# Mutations in a minibinder against a HicB-like antitoxin domain

A phenylalanine on a helix, beside an open strand edge, marked the binding site on this target, a bacterial protein containing a HicB-like antitoxin domain.

Target sequence: MGAEVSVTAVLVEQEDGSYKANCPELGVNAEGESSEEAFENLKADVAKKVREAGAAVELSPVKCLKFKVSVEE

Starting minibinder, 82 residues: SEEEDSMRVIIKLFDVDENGNVDEDMVKLTADFRMKNGRPFADYEASSPEAMERYKDRFFRIVFEEMEEFFERRRLRRRRLQ

Backbone model:
Amino acid sequence: MGAEVSVTAVLVEQEDGSYKANCPELGVNAEGESSEEAFENLKADVAKKVREAGAAVELSPVKCLKFKVSVEE
Amino acid sequence: SEEEDSMRVIIKLFDVDENGNVDEDMVKLTADFRMKNGRPFADYEASSPEAMERYKDRFFRIVFEEMEEFFERRRLRRRRLQ
Repeated sequence: MGAEVSVTAVLVEQEDGSYKANCPELGVNAEGESSEEAFENLKADVAKKVREAGAAVELSPVKCLKFKVSVEE
Repeated sequence: SEEEDSMRVIIKLFDVDENGNVDEDMVKLTADFRMKNGRPFADYEASSPEAMERYKDRFFRIVFEEMEEFFERRRLRRRRLQ
């Protein structure tokens, strides 16, 4: 079944203990109060994006990572 | 405290099929990156020994470099503010 693609979840702990999740190949972002919640939310958004693109989904290669941390000012 | 100088980044490699389904058992590698005292560590879990060797260097340097840069900038910012 050659339709599966491997993608990356990058889960970054924030200062308040929550997590921001990112799938750089698909440009999908999510958040959660824990790493597991953020990953589950990311998977849901990845699933939606792939369903919308169907067989035409395109992956960007991962060449660098930029970590983002929310800072309240 | 030393805890203020820590951060955690988790990398998971997973599969998604053409219909957008993500199989919860298809996480091929989980890498748990931590910073302590300005130095990164990583722990890996993989679905097989081959996955471990295949993927550990793929993101290792990229993630460590970004963690070190981010952590150092945060430490310098805190020092300047006193």

Nothing was measured at the bench; every structure and outcome here was computed.

In the starting model, the binder's first strand paired with the target's backbone from Val5 to Glu13, placing binder Lys12 and Phe14 against that phenylalanine, target Phe39. The binder's helix lay along target Val62 to Val69. Each trial was compared with the reference, the best design so far, initially the starting design. Below, residues belong to the binder unless marked as the target's.

Trial 1. With G20S, E66F and F70V installed, the binder was predicted to be far inferior. In the reference, loop residue Gly20 grazed target Ala47 and Val50, while on the helix Glu66 grazed target Leu65 and Phe70 rested on target Val69. The variant could not be placed reliably, so the cause stayed open.

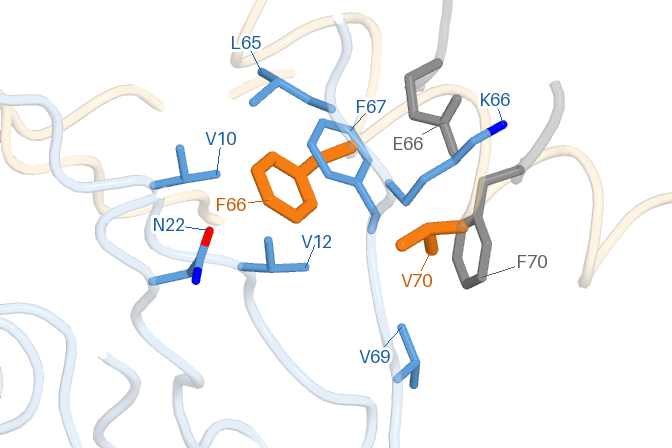
E66F and F70V overlaid on the reference pose near target Leu65, Phe67 and Val69, with old side chains gray, new ones orange and target residues blue. In every panel, a dashed line is a polar contact in that particular model; the description keeps to bonds found in a majority of the models.

Trial 2. As I read the prediction, F59L with R74Q was a large loss for binding. On the helix, Phe59 had leaned on target Val62, and Arg74 had formed a salt bridge with target Glu15. No dependable pose emerged; losing the ring, the charge or both may have loosened the helix's hold.

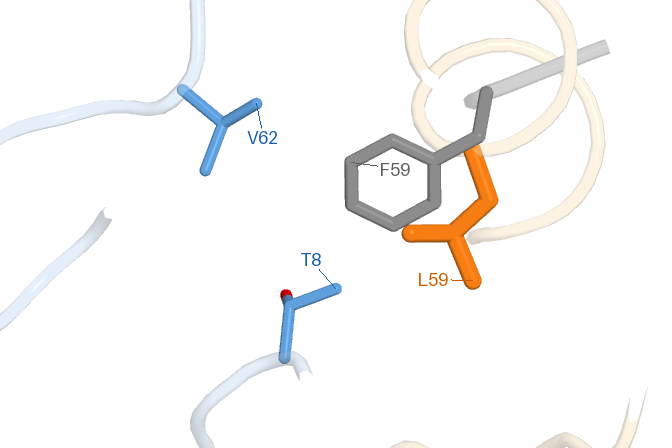
F59L overlaid on the reference pose beside target Thr8 and Val62.

Trial 3. M7H, F59H and I62D were expected to weaken binding greatly. Met7 had only brushed target Val12 and Glu13, but Phe59 and Ile62 had covered target Val62, Cys64 and Leu65. Burying aspartate against such a nonpolar patch would be costly, though without a trustworthy pose that remained an inference.

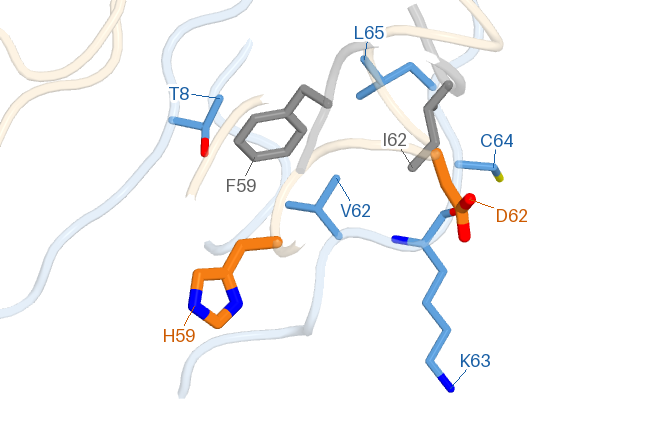
F59H and I62D overlaid on the reference pose near target Val62, Cys64 and Leu65.

Trial 4. I10N with V16Y seemed, in the model, to hurt binding badly. Both strand residues had made backbone hydrogen bonds, with Ile10 also lying against target Leu11 and Val16 against target Val46 and Val50. The complex became uncertain, perhaps because asparagine favors strands less or because tyrosine was too bulky.

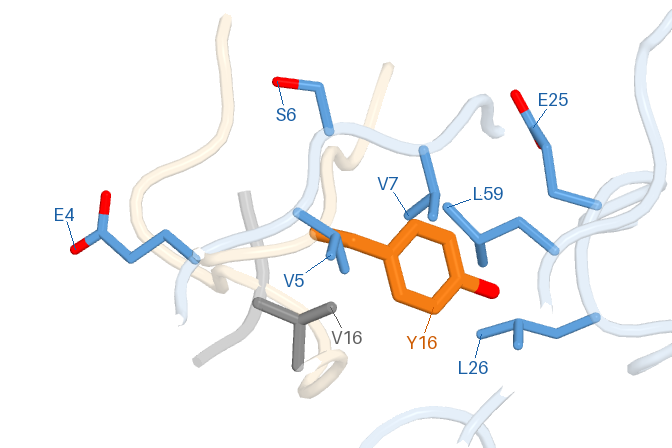
V16Y overlaid on the reference pose near target Val5, Val7 and Leu26.

Trial 5. Carrying D15E, K28I and M67F, the binder was predicted to be much poorer. Asp15 and Lys28 had both hydrogen-bonded to target Ser6, and Met67 had touched target Phe67. Isoleucine's side chain cannot make that bond, and glutamate kept a negative charge that might repel target Glu4, but there was no reliable pose to check.

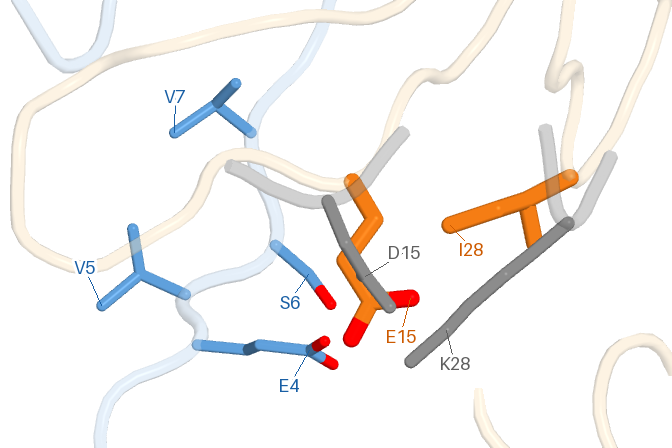
D15E and K28I overlaid on the reference pose near target Glu4 and Ser6.

Trial 6. To my eye, F14T with F70L was a heavy loss for predicted binding. Phe14 had nestled among target Val7, Ala9, Phe39 and Val46, and Phe70 against target Val69. The variant found no convincing placement. Threonine probably underfilled the space between the target's strand and helix, although F70L may have contributed.

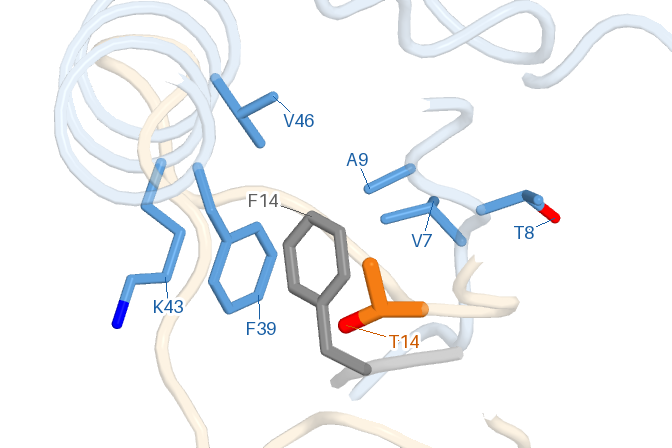
F14T overlaid on the reference pose among target Val7, Ala9, Phe39 and Val46.

Trial 7. V63I and E66R were expected to weaken binding sharply. Both helix positions had merely skimmed target Leu65, with Val63 also near target Phe67. The variant's pose was unresolved, and such light contacts did not explain the drop.

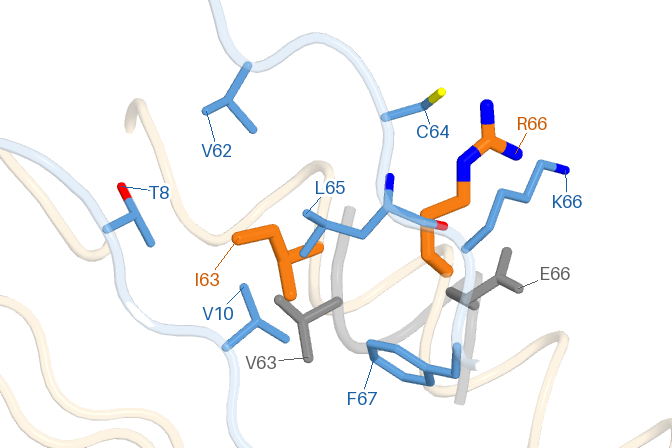
V63I and E66R overlaid on the reference pose near target Val10, Leu65 and Phe67.

Trial 8. G20F with E66D appeared to hurt modelled binding severely. Gly20 had sat at the fringe of target Ala47 and Val50, and Glu66 at that of target Leu65. No credible pose remained. The loop may have needed glycine's flexibility, or the helix may have tolerated aspartate poorly.

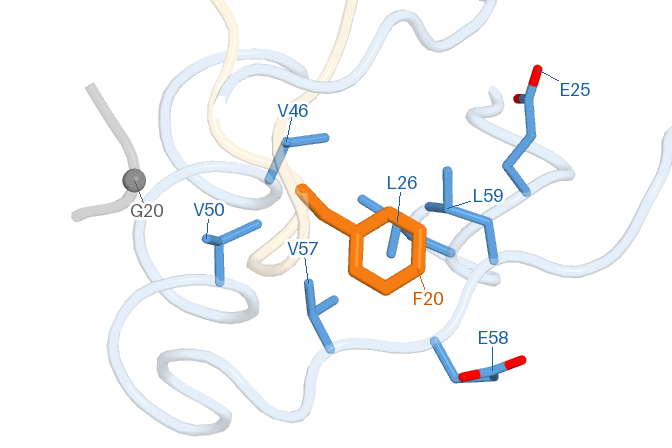
G20F overlaid on the reference pose near target Val46, Val50 and Val57.

Trial 9. With K12Y and D17R installed, the binder was predicted to be far superior. Tyr12 kept lysine's backbone bond to target Ala9 and its contacts with target Leu11 and Phe39, and added packing against that alanine. Asp17 had hardly reached target Glu4, whereas Arg17 formed a salt bridge with it. A ring on a nonpolar patch and a complementary charge were both plausible gains, but neither was tested alone. The pose also shifted: Met26, Ile62 and Glu66 picked up target Phe39, Val10 and Val12, respectively, while Ile10, Val16 and Val27 lost their packing with target Leu11, Val46 and Phe39. This design became the reference.

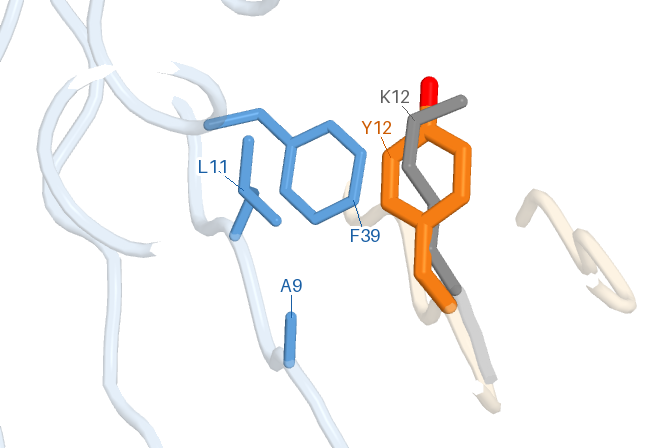
K12Y beside target Ala9, Leu11 and Phe39.

Trial 10. I read F14L with E68A as a loss for predicted binding. Leu14 held the backbone pairing and most neighbors but no longer reached target Lys43. Arg8 and Tyr12 also lost some packing, though Val16 regained target Val46. Position 68 had no lasting contact before or after, so the smaller side chain at 14 was the likelier cause.

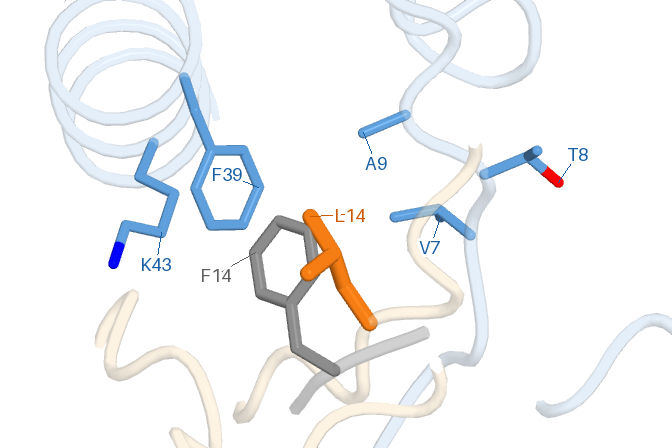
F14L among target Val7, Ala9, Phe39 and Lys43.

Trial 11. Y12Q, L13F and E18L were expected to weaken binding. Gln12 retained the backbone bond and target Phe39 but gave up packing against target Ala9 and Leu11. Phe13 still met target Thr8, and Leu18, like glutamate, paired with target Ala3. That pointed to the missing ring at 12, without isolating it.

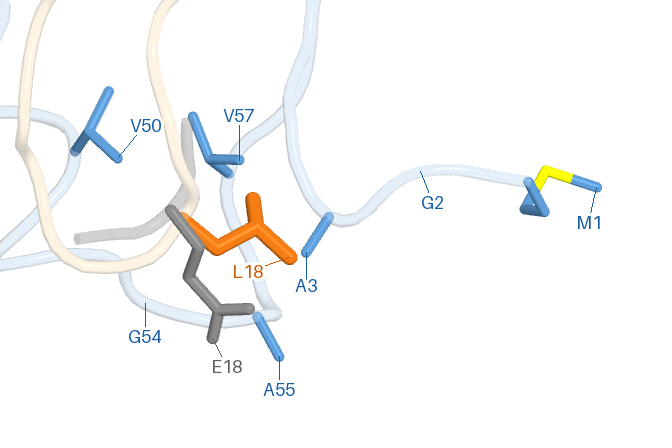
E18L near target Ala3, Val50 and Gly54.

Trial 12. V22Q, R58N and E66W seemed to hurt computed binding. Gln22 added a hydrogen bond to the backbone of target Lys43, and Trp66 extended its position's reach from target Val12 to target Val10. However, Asn58 lost arginine's contact with target Val62, and Ile62 came off target Val10, so the new contacts apparently did not repay the old.

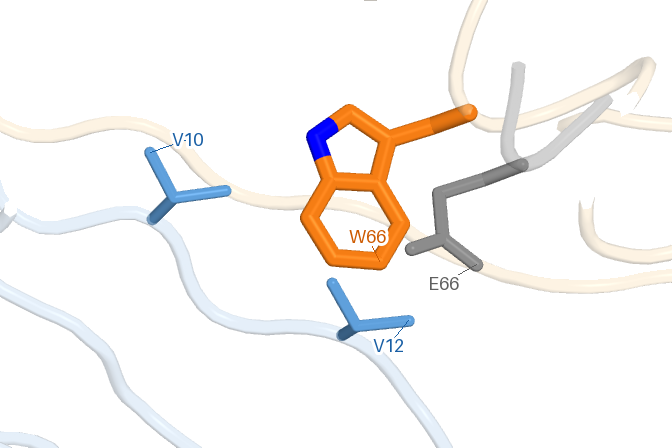
E66W beside target Val10 and Val12.

Trial 13. With R8V, Y12L and N19A, the binder was modelled as far inferior. Arg8 had hydrogen-bonded to and lain against target Glu13, Tyr12 had covered target Ala9, Leu11 and Phe39, and Asn19 had just brushed target Arg51. No secure pose resulted, possibly because two strand anchors changed at once.

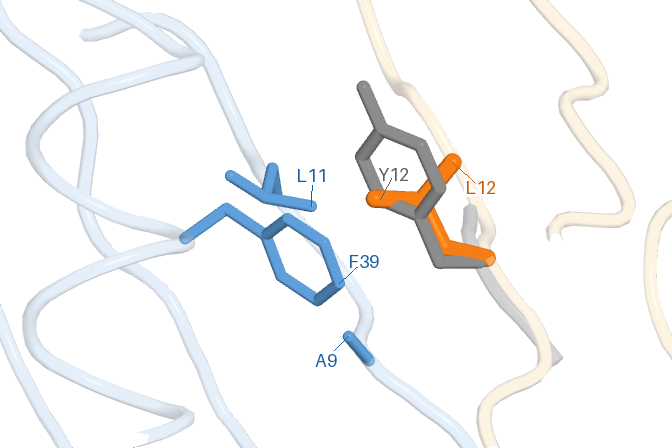
Y12L with target Ala9, Leu11 and Phe39.

Trial 14. In my reading, R8K, Y12I and R61V were a large loss for predicted binding. Lys8 reproduced arginine's contacts with target Glu13. Ile12 kept the backbone bond but lost packing against target Ala9, position 61 moved from target Cys64 to target Phe67, and Glu66 left target Val12. Again a nonaromatic residue covered less at 12, though the helix changes could also have mattered.

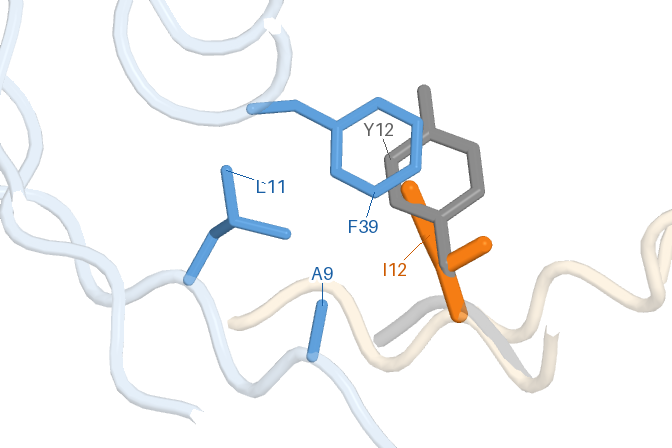
Y12I beside target Ala9, Leu11 and Phe39.

Trial 15. F14E, R58Y and E65L were expected to weaken binding greatly. Phe14 had sat among target Val7, Ala9, Phe39 and Lys43, Arg58 had rested on target Val62, and Glu65 had grazed target Phe67. The variant could not be positioned with confidence; I suspected chiefly the carboxylate in a largely nonpolar hollow.

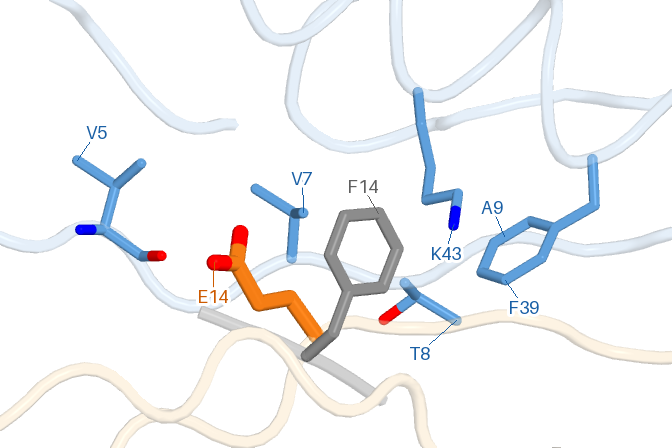
F14E overlaid on the reference pose among target Val7, Ala9, Phe39 and Lys43.

Trial 16. E18L, P40Q and R61S seemed to help predicted binding. Leu18 kept the pairing with target Ala3 and now also touched target Gly54. Ser61 stayed against target Cys64 and added a hydrogen bond to the backbone of target Leu65, while Ile62 gained target Val62. Position 40, in the third strand, had no persistent contact either way. The small serine may have let the helix settle, but credit could not be divided. All three mutations entered the reference.

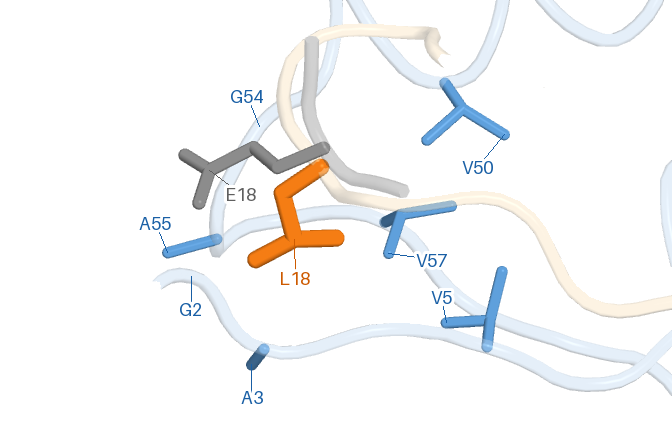
E18L near target Ala3, Gly54 and Ala55.

Trial 17. With V22E, R58M and F59Y installed, the binder was predicted to be much worse. Arg58 had hydrogen-bonded to target Thr8 and lain across target Val62 and Cys64; Met58 held none of these. Glu22 lost valine's faint touch on target Lys43 and Ala47, and position 59 had no stable contact in either design. Losing the arginine was the most visible explanation.

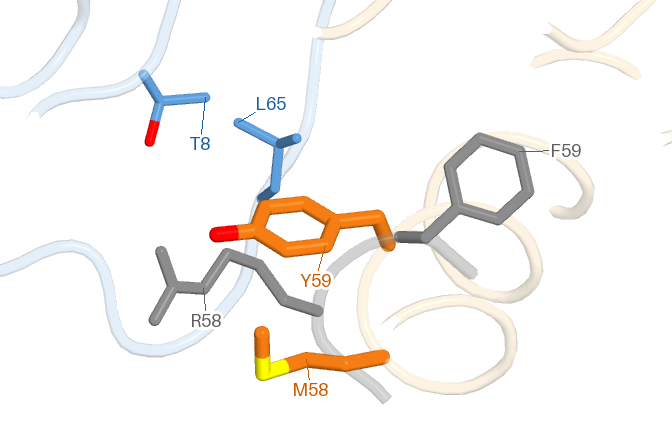
R58M and F59Y near target Thr8 and Leu65, with the old binder overlaid on the new pose.

Trial 18. As I saw it, R17I, F60V and S61Q were a large loss for modelled binding. In this reference Arg17 only skirted the target's N-terminal residues and target Val50, and Phe60 grazed target Phe67, while Ser61 bonded to the backbone of target Leu65. No reliable pose formed. Glutamine may have been too long for that bond, or the positive charge near target Glu4 may still have counted.

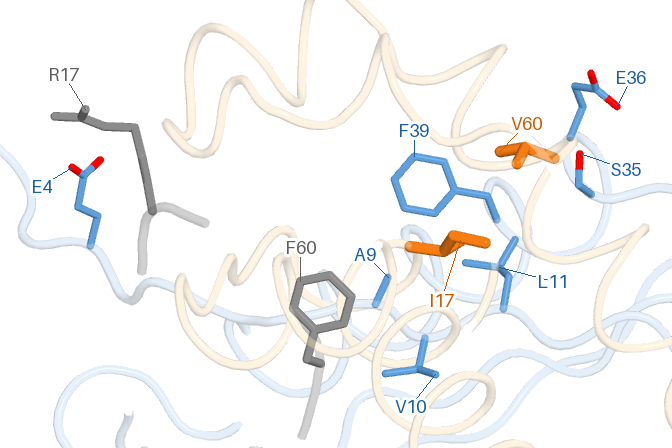
R17I and F60V overlaid on the reference pose, with target Glu4, Val10, Leu11 and Phe39.

The best design came from trial 16 and carried K12Y, D17R, E18L, P40Q and R61S. Its interface was confidently modelled, and it was predicted to bind far better than the start.

Final sequence: SEEEDSMRVIIYLFDVRLNGNVDEDMVKLTADFRMKNGRQFADYEASSPEAMERYKDRFFSIVFEEMEEFFERRRLRRRRLQ

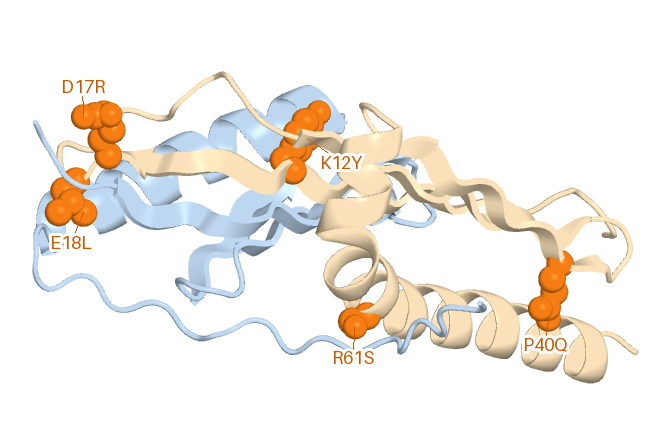
The whole final complex, with the target pale blue, the binder pale orange and side chains that differ from the start as orange spheres.

The predictions favored a binder whose residues 8 to 18 paired with the target's backbone from Glu13 to Ala3. Along that stretch they preferred aromatic rings at 12 and 14 against target Ala9 and Phe39, and a compact hydrophobic residue at 16 facing target Val50. Arginine at 17, near target Glu4, and leucine at 18 accompanied the gains. On the helix, they favored Arg58 reaching target Thr8, a small hydrogen-bonding residue at 61, and a nonpolar one at 62 against target Val10 and Val62. They disfavored designs that removed either ring, put an acid at 14 or 62, or replaced Gly20 or Arg58. Because mutations always came in groups, each single-position preference remained an inference.